# Nanobody substitutions against a Thermonema MarR family regulator

The target is a DNA-binding MarR family transcriptional regulator from Thermonema.

Target sequence: MDKAAKERQAIGLFFYLLSKMYNRTLAYELHFTPLDRHFHTLWLIYEHKSQISQQALADLLKIDKAAMTRIVRDLEKKGMIVRRENPHDGRSYWLALSRKGEQTAKDALEAIDELHTEVFMGFSPDEEKQFMQMLERVYKNLTLQPESDAFLCFLKSTRESQKS

Starting nanobody, numbered sequentially along the chain: QVQLVESGGGSVQAGGSLRLSCAASGSDFRIRVMGWYRQAPGKQRELVAAINSQGLTRYADFVKGRFTISRDNAKNTVYLQMNSLKPEDTAVYYCKANVTLRGRGGRRASYWGQGTQVTVSS

This is the structural model for those sequences.
Amino acid sequence: MDKAAKERQAIGLFFYLLSKMYNRTLAYELHFTPLDRHFHTLWLIYEHKSQISQQALADLLKIDKAAMTRIVRDLEKKGMIVRRENPHDGRSYWLALSRKGEQTAKDALEAIDELHTEVFMGFSPDEEKQFMQMLERVYKNLTLQPESDAFLCFLKSTRESQKS
Amino acid sequence: QVQLVESGGGSVQAGGSLRLSCAASGSDFRIRVMGWYRQAPGKQRELVAAINSQGLTRYADFVKGRFTISRDNAKNTVYLQMNSLKPEDTAVYYCKANVTLRGRGGRRASYWGQGTQVTVSS
Repeated sequence: MDKAAKERQAIGLFFYLLSKMYNRTLAYELHFTPLDRHFHTLWLIYEHKSQISQQALADLLKIDKAAMTRIVRDLEKKGMIVRRENPHDGRSYWLALSRKGEQTAKDALEAIDELHTEVFMGFSPDEEKQFMQMLERVYKNLTLQPESDAFLCFLKSTRESQKS
Repeated sequence: QVQLVESGGGSVQAGGSLRLSCAASGSDFRIRVMGWYRQAPGKQRELVAAINSQGLTRYADFVKGRFTISRDNAKNTVYLQMNSLKPEDTAVYYCKANVTLRGRGGRRASYWGQGTQVTVSS
């Protein structure tokens, strides 16, 4: 087995380690417990303008209903989110950021910008763009139904908003 | 504690050049990254350029080759050479240093300068 084949076999370990290191570093900047549940949840509520259901969050984060319920309860207990009546369906509710939650989401976005300065040191703007495009291609290839994948739909929606 | 002092700002006509300097001083720290940010009135602060201890650089897309960041490791000083200045470059420019504090178990910290005004008139 040549060296290139062994290096490709390490790709799964890279994903595992990069996720751990990235989230640990971001948690230090934000003074929270590990952020894979808290930062991404707050960020998704922020990006949806506090108009998102618990099930939609679970779909985006690819976690089950019980795990999402525990994260939502923890964030409510910490005063980060509140429930709001859904004007389109009185039997459901939206999750919304509290004032504290909104400020936490903004602080997290600043921390991400700072983290990305170090992470992408030595990259040109074009190389950063290519890296993001390659990440998305890998994600799509791992997705069984890309046309209905919640995260891919979210990314498409975000790009369409930024064009206007 | 780390202190950052910017210098080199001022007024210049479009097409002109300016060179900003930022010196880091203090004790019990190691610089990981130094960089320049800018903020125009009514806009958010944005990255302009950054450089790490190994000399690797990062530039914002709007720089488009007009600015060059460099570092003098012996003086803990970074420079931003700004060429082909445009009125749109008018802003307060802030130096930032991301450091590791030696006396705090290797804890990460960030420090900002007070900013230096750059004004580009047409």

All structures and binding effects here are model predictions, and experiments might show otherwise.

## V33W

Should V33W be made, recognition of the target is predicted to improve. Val33, in the binder's CDR1, packs against target Glu118 and Met121. The larger tryptophan keeps both and reaches along the helix to Glu114 and Thr117, so broader packing probably explains the gain.

In the framework, binder Tyr37 gains a hydrogen bond to target Asp113. Binder Asp61 forms a salt bridge with target Lys129, though it also nears the like-charged Asp126. This mutant becomes the running best.

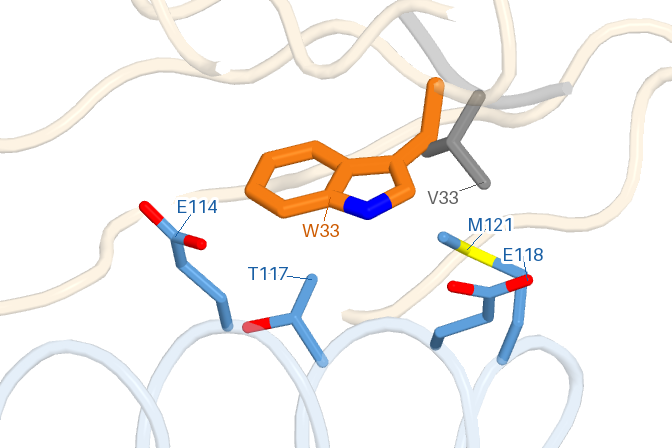
V33W is shown with target Glu114, Thr117, Glu118 and Met121, with the old side chain gray, the new one orange and target residues blue. These views use one predicted model apiece and draw its polar contacts as dashes; the description keeps to bonds found in a majority of the models.

## K96Y/R107K

My guess from the modelling is that K96Y/R107K greatly weakens binding. In the binder's CDR3, Lys96 forms salt bridges with target Glu110 and Glu114, while Arg107 rests against target Tyr28. The mutant cannot be placed reliably on the target. Removing a positive charge beside glutamates is a plausible cause, though this pair does not separate the substitutions. Neither is kept.

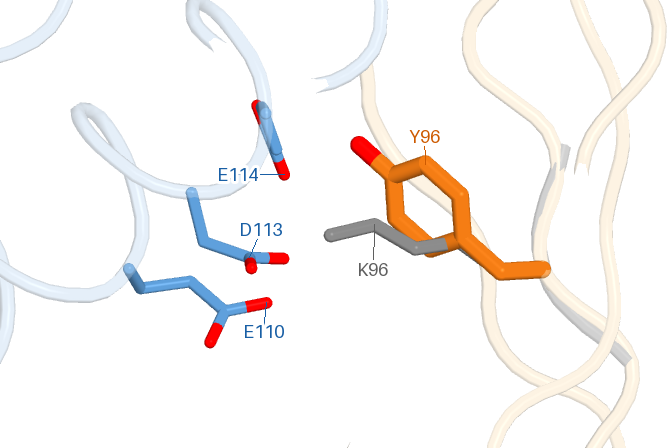
K96Y is laid onto the earlier design's pose beside target Glu110, Asp113 and Glu114.

## N52Q

Summary for N52Q: a predicted setback. Binder Asn52, in CDR2, lies against target Met121, as does the glutamine. Binder Leu56 gains contact with target Gly122, but binder Trp33 loses its packing on target Glu114. The extra methylene may shift how the nanobody sits, and Asn52 stays.

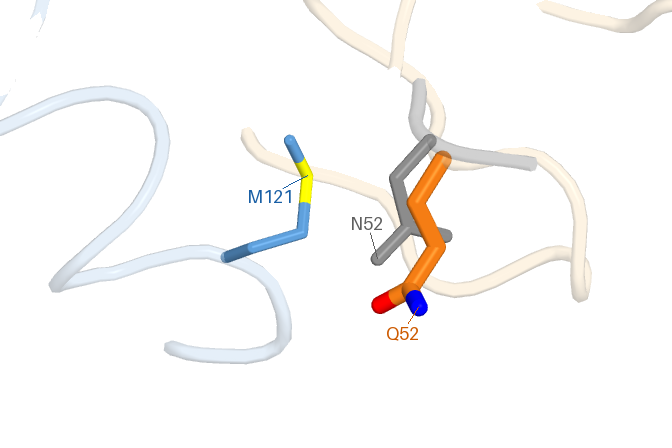
N52Q is shown beside target Met121.

## I51V

Should I51V be made, modelled recognition continues essentially unaltered. Isoleucine and valine at this CDR2 position both only graze target Met121, so trimming a carbon probably removes little from the interface. The running best retains Ile51.

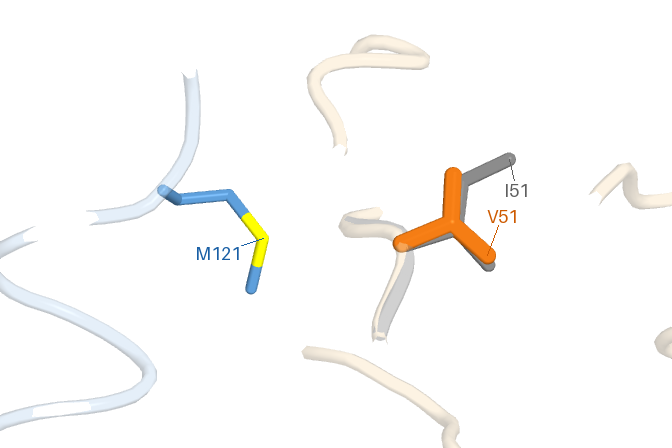
I51V appears with target Met121.

## K96M

My guess is that K96M sharply weakens predicted binding. Methionine resembles binder Lys96 in length and flexibility, but cannot form its salt bridges with target Glu110 and Glu114. No dependable binding arrangement emerges. This single substitution suggests that the charge matters beyond the side chain's packing on Glu114, which also fits K96Y/R107K. Lysine stays.

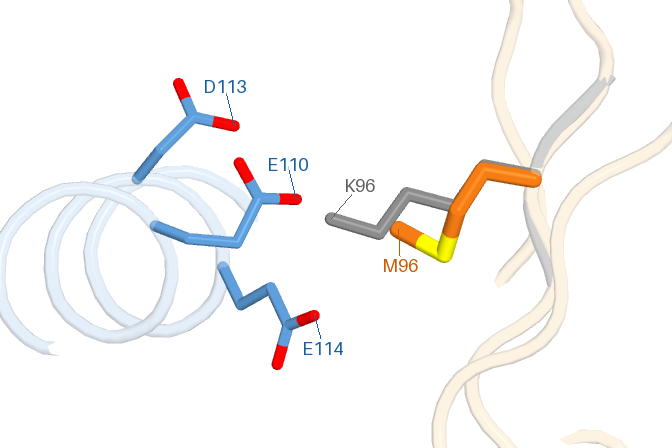
K96M is overlaid on the earlier design's pose near target Glu110, Asp113 and Glu114.

## R32T

Summary for R32T: a step back in computed binding. Binder Arg32, in CDR1, forms a salt bridge with target Glu118, whereas the short, neutral threonine makes no consistent contact. Binder Trp33 also loses target Glu114, and binder Tyr37 loses its hydrogen bond to target Asp113. The arginine may help hold these residues against the helix, and it is retained.

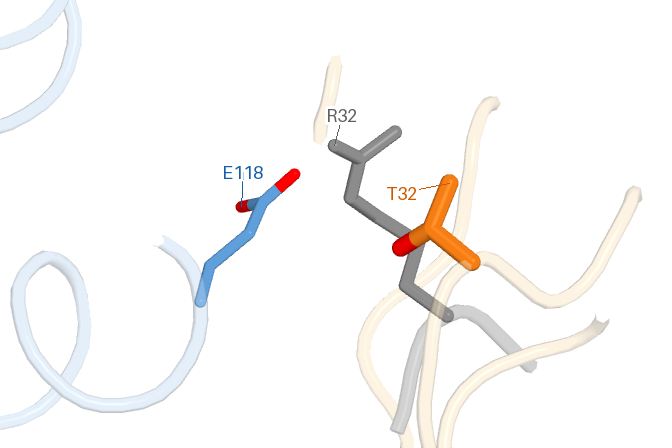
R32T is drawn with target Glu118.

## W33V/R104S

Should W33V/R104S be made, recognition is expected to deteriorate. Restoring valine at binder position 33 gives up packing on target Glu114 and Thr117, and the hydrogen bonds from binder Tyr37 and Arg58 to target Asp113 and Thr117 disappear. New contacts from binder Asn98 to target Glu118 and binder Arg108 to target Tyr28 evidently do not compensate.

Neither arginine nor serine at CDR3 position 104 engages the target steadily. Given the V33W result, losing tryptophan is the likelier cause. The pair is dropped.

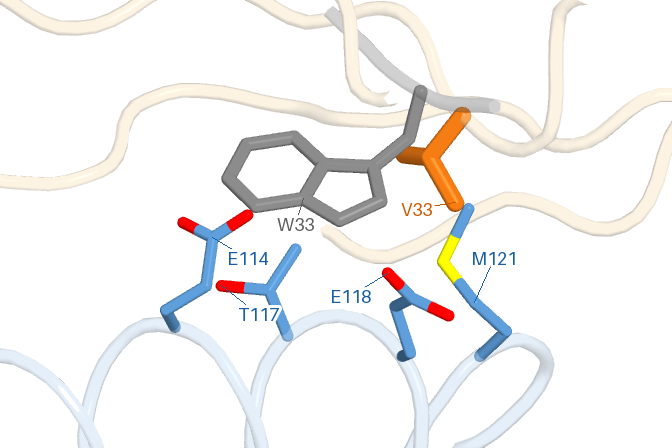
W33V is shown against target Glu114, Thr117, Glu118 and Met121.

## R107P

My guess from the prediction is that R107P leaves binding about unchanged. Binder Arg107 packs on target Tyr28, which proline only brushes. That packing appears dispensable here, and the CDR3 loop seems to tolerate proline's restricted backbone. With no clear gain, Arg107 stays.

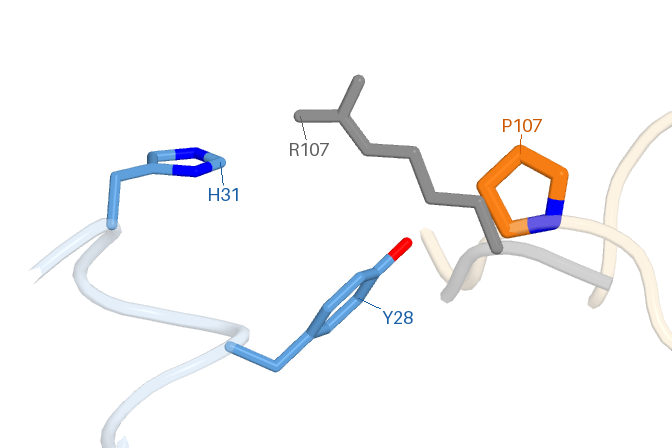
R107P is shown near target Tyr28 and His31.

## T57D

Summary for T57D: a neutral change in the model. Binder residue 57, in CDR2, hydrogen-bonds to target Gly122 backbone to backbone, which aspartate does just as threonine does. Binder Arg58 switches its hydrogen bond from target Thr117 to His116, and binder Asp61 loses its salt bridge with target Lys129, with little apparent net effect. The substitution is not carried forward.

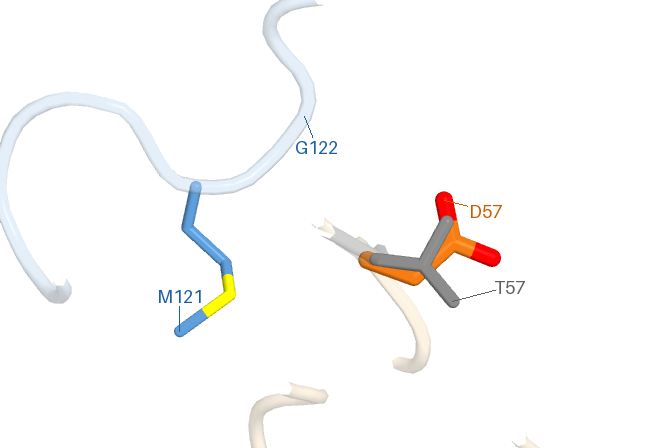
T57D appears beside target Met121 and Gly122.

## K96Y/R108L

Should K96Y/R108L be made, predicted recognition deteriorates severely. The binder's CDR3 loses the charges that pair Lys96 with target Glu110 and Glu114, and Arg108 with target Glu118. The mutant has no trustworthy docked position. Since K96M alone has a similar effect, this says little about Arg108 itself. Both original residues stay.

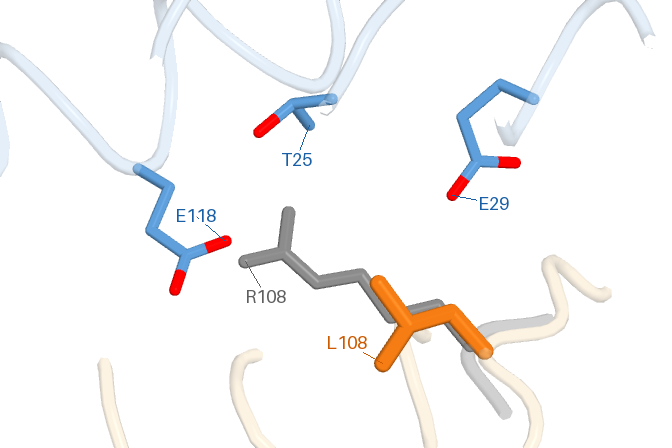
R108L is laid onto the earlier design's pose with target Thr25, Glu29 and Glu118.

## L56G/R58T

My guess is that L56G/R58T greatly reduces modelled binding. In the binder's CDR2, Leu56 covers target Met121. Binder Arg58 lies across target Thr117, Phe120 and Met121, hydrogen-bonds to Thr117 and forms a salt bridge with Glu128.

Glycine and threonine leave only glancing contacts. Binder Tyr37 and Asp61 also lose target Asp113 and Pro125, respectively, although binder Arg108 gains target Thr25. Lost packing and charge pairing probably both matter, but the cost cannot be divided between the substitutions. Neither is adopted.

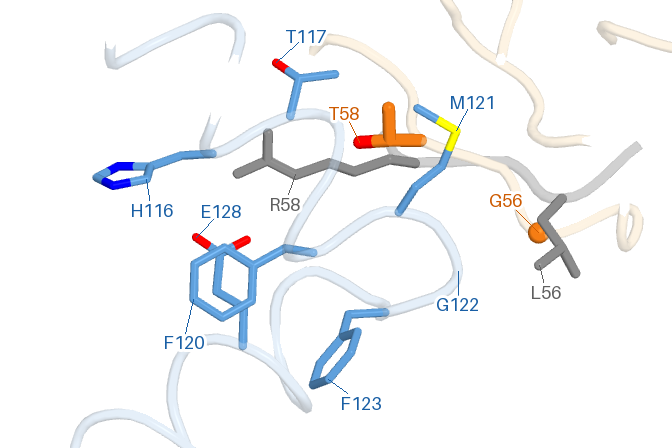
L56G/R58T is shown with target residues including Thr117, Phe120, Met121, Gly122 and Glu128.

## N52K

Summary for N52K: a large predicted setback. With lysine replacing the binder asparagine that rests on target Met121, the model finds no convincing complex. Together with N52Q, this suggests limited room for longer side chains, and a charge beside methionine may add to the cost. Asn52 remains.

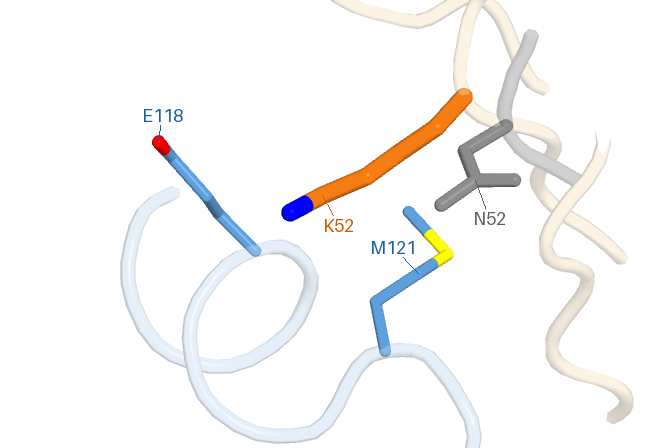
N52K is drawn near target Glu118 and Met121.

## W33T

Should W33T be made, recognition is expected to fall steeply. Like valine, threonine at binder position 33 contacts target Glu118 and Met121 but misses Glu114 and Thr117. Binder Tyr37 and Asp61 lose their bonds to target Asp113 and Lys129, while binder Asn98 gains one to target Glu118. A small, polar side chain probably covers this surface poorly, so Trp33 stays.

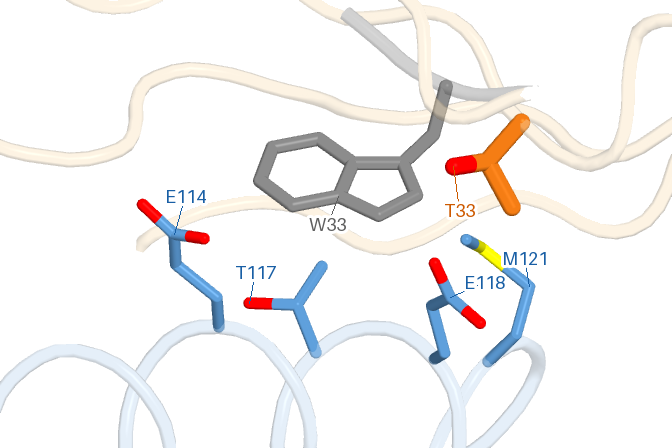
W33T is shown with target Glu114, Thr117, Glu118 and Met121.

## T57Q/N98Y

My guess from the modelling is that T57Q/N98Y strengthens binding. Binder Gln57 preserves the backbone hydrogen bond to target Gly122. In CDR3, binder Asn98 only skims target Glu114 and Glu118, whereas tyrosine packs on Glu114 and Glu29 and hydrogen-bonds to Glu29, spanning distant parts of the target sequence.

Binder Trp33 adds a hydrogen bond to the target's Glu114 backbone, and binder Arg108 packs on target Thr25. The contacts point toward tyrosine's greater reach, but neither substitution is tested alone. Both enter the running best.

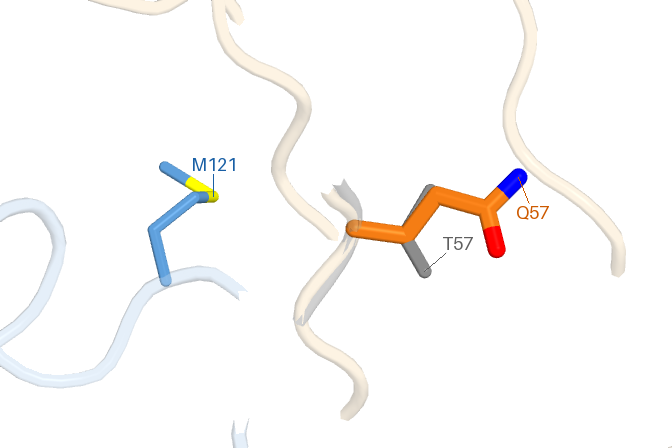
T57Q is shown beside target Met121.

## Q57K/S110N

Summary for Q57K/S110N: a major loss in computed binding. Binder Lys57 keeps the backbone bond to target Gly122. In CDR3, binder Asn110 keeps serine's hydrogen bond to target Glu114 and adds packing there, so the local contacts do not explain the result.

Elsewhere, binder Arg58, Lys96 and Arg108 lose contacts with target Met121, Glu110 and Thr25, respectively. This suggests a wider shift that either substitution could cause. Both are discarded.

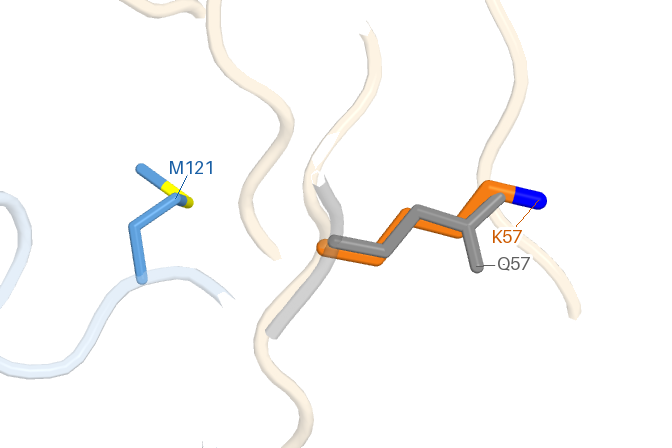
Q57K appears with target Met121.

## Y59F

Should Y59F be made, predicted recognition stays much the same. Binder residue 59, in CDR2, makes only marginal contact with target Pro125, with or without its hydroxyl. The salt bridge from binder Asp61 to target Lys129 disappears at little apparent cost, as with T57D. Tyr59 is retained.

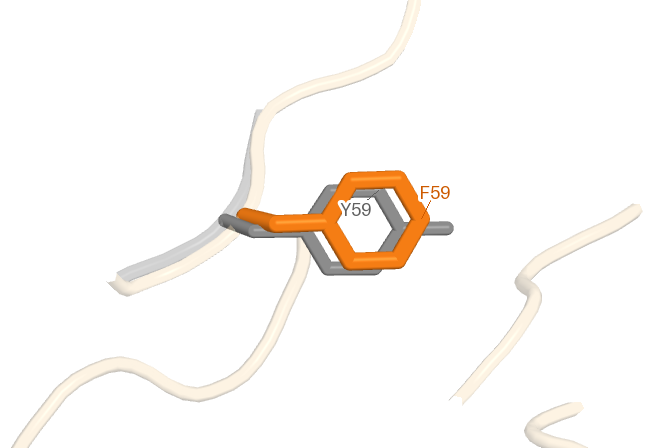
Y59F is shown with no target residue close enough to draw.

## V33W/T57Q/N98Y and what the target favors

The best design overall is V33W/T57Q/N98Y. It is predicted to bind far better than the starting nanobody, with moderate confidence in the modelled interface.

Its sequence: QVQLVESGGGSVQAGGSLRLSCAASGSDFRIRWMGWYRQAPGKQRELVAAINSQGLQRYADFVKGRFTISRDNAKNTVYLQMNSLKPEDTAVYYCKAYVTLRGRGGRRASYWGQGTQVTVSS

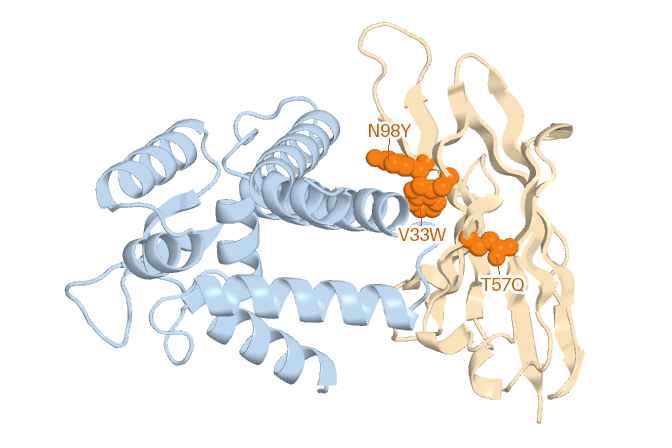
The whole final complex shows the target in pale blue, the binder in pale orange and the side chains changed from the start as orange spheres.

The predictions favor a binder that covers the target's acidic helix from Glu110 to Glu118 and the following loop around Met121. On the helix, they favor positive charges at binder Lys96, facing Glu110 and Glu114, and binder Arg32, facing Glu118. Binder position 33 is best served by a large aromatic, with tryptophan spanning target Glu114 to Met121. Binder Tyr98, which reaches target Glu29, is worth keeping with Gln57, since their benefit is seen only together.

Around target Met121, the predictions favor a compact, neutral Asn52 in the binder, together with Leu56 for packing and Arg58 for both packing and pairing with target Glu128. Binder position 57 engages target Gly122 through its backbone, and positions 51, 59 and 107 tolerate the substitutions tried without gaining from them.

The modelled results argue against removing the binder's charge at 32 or 96, shrinking 33, lengthening 52, truncating 56 and 58 together, or combining Lys57 with Asn110.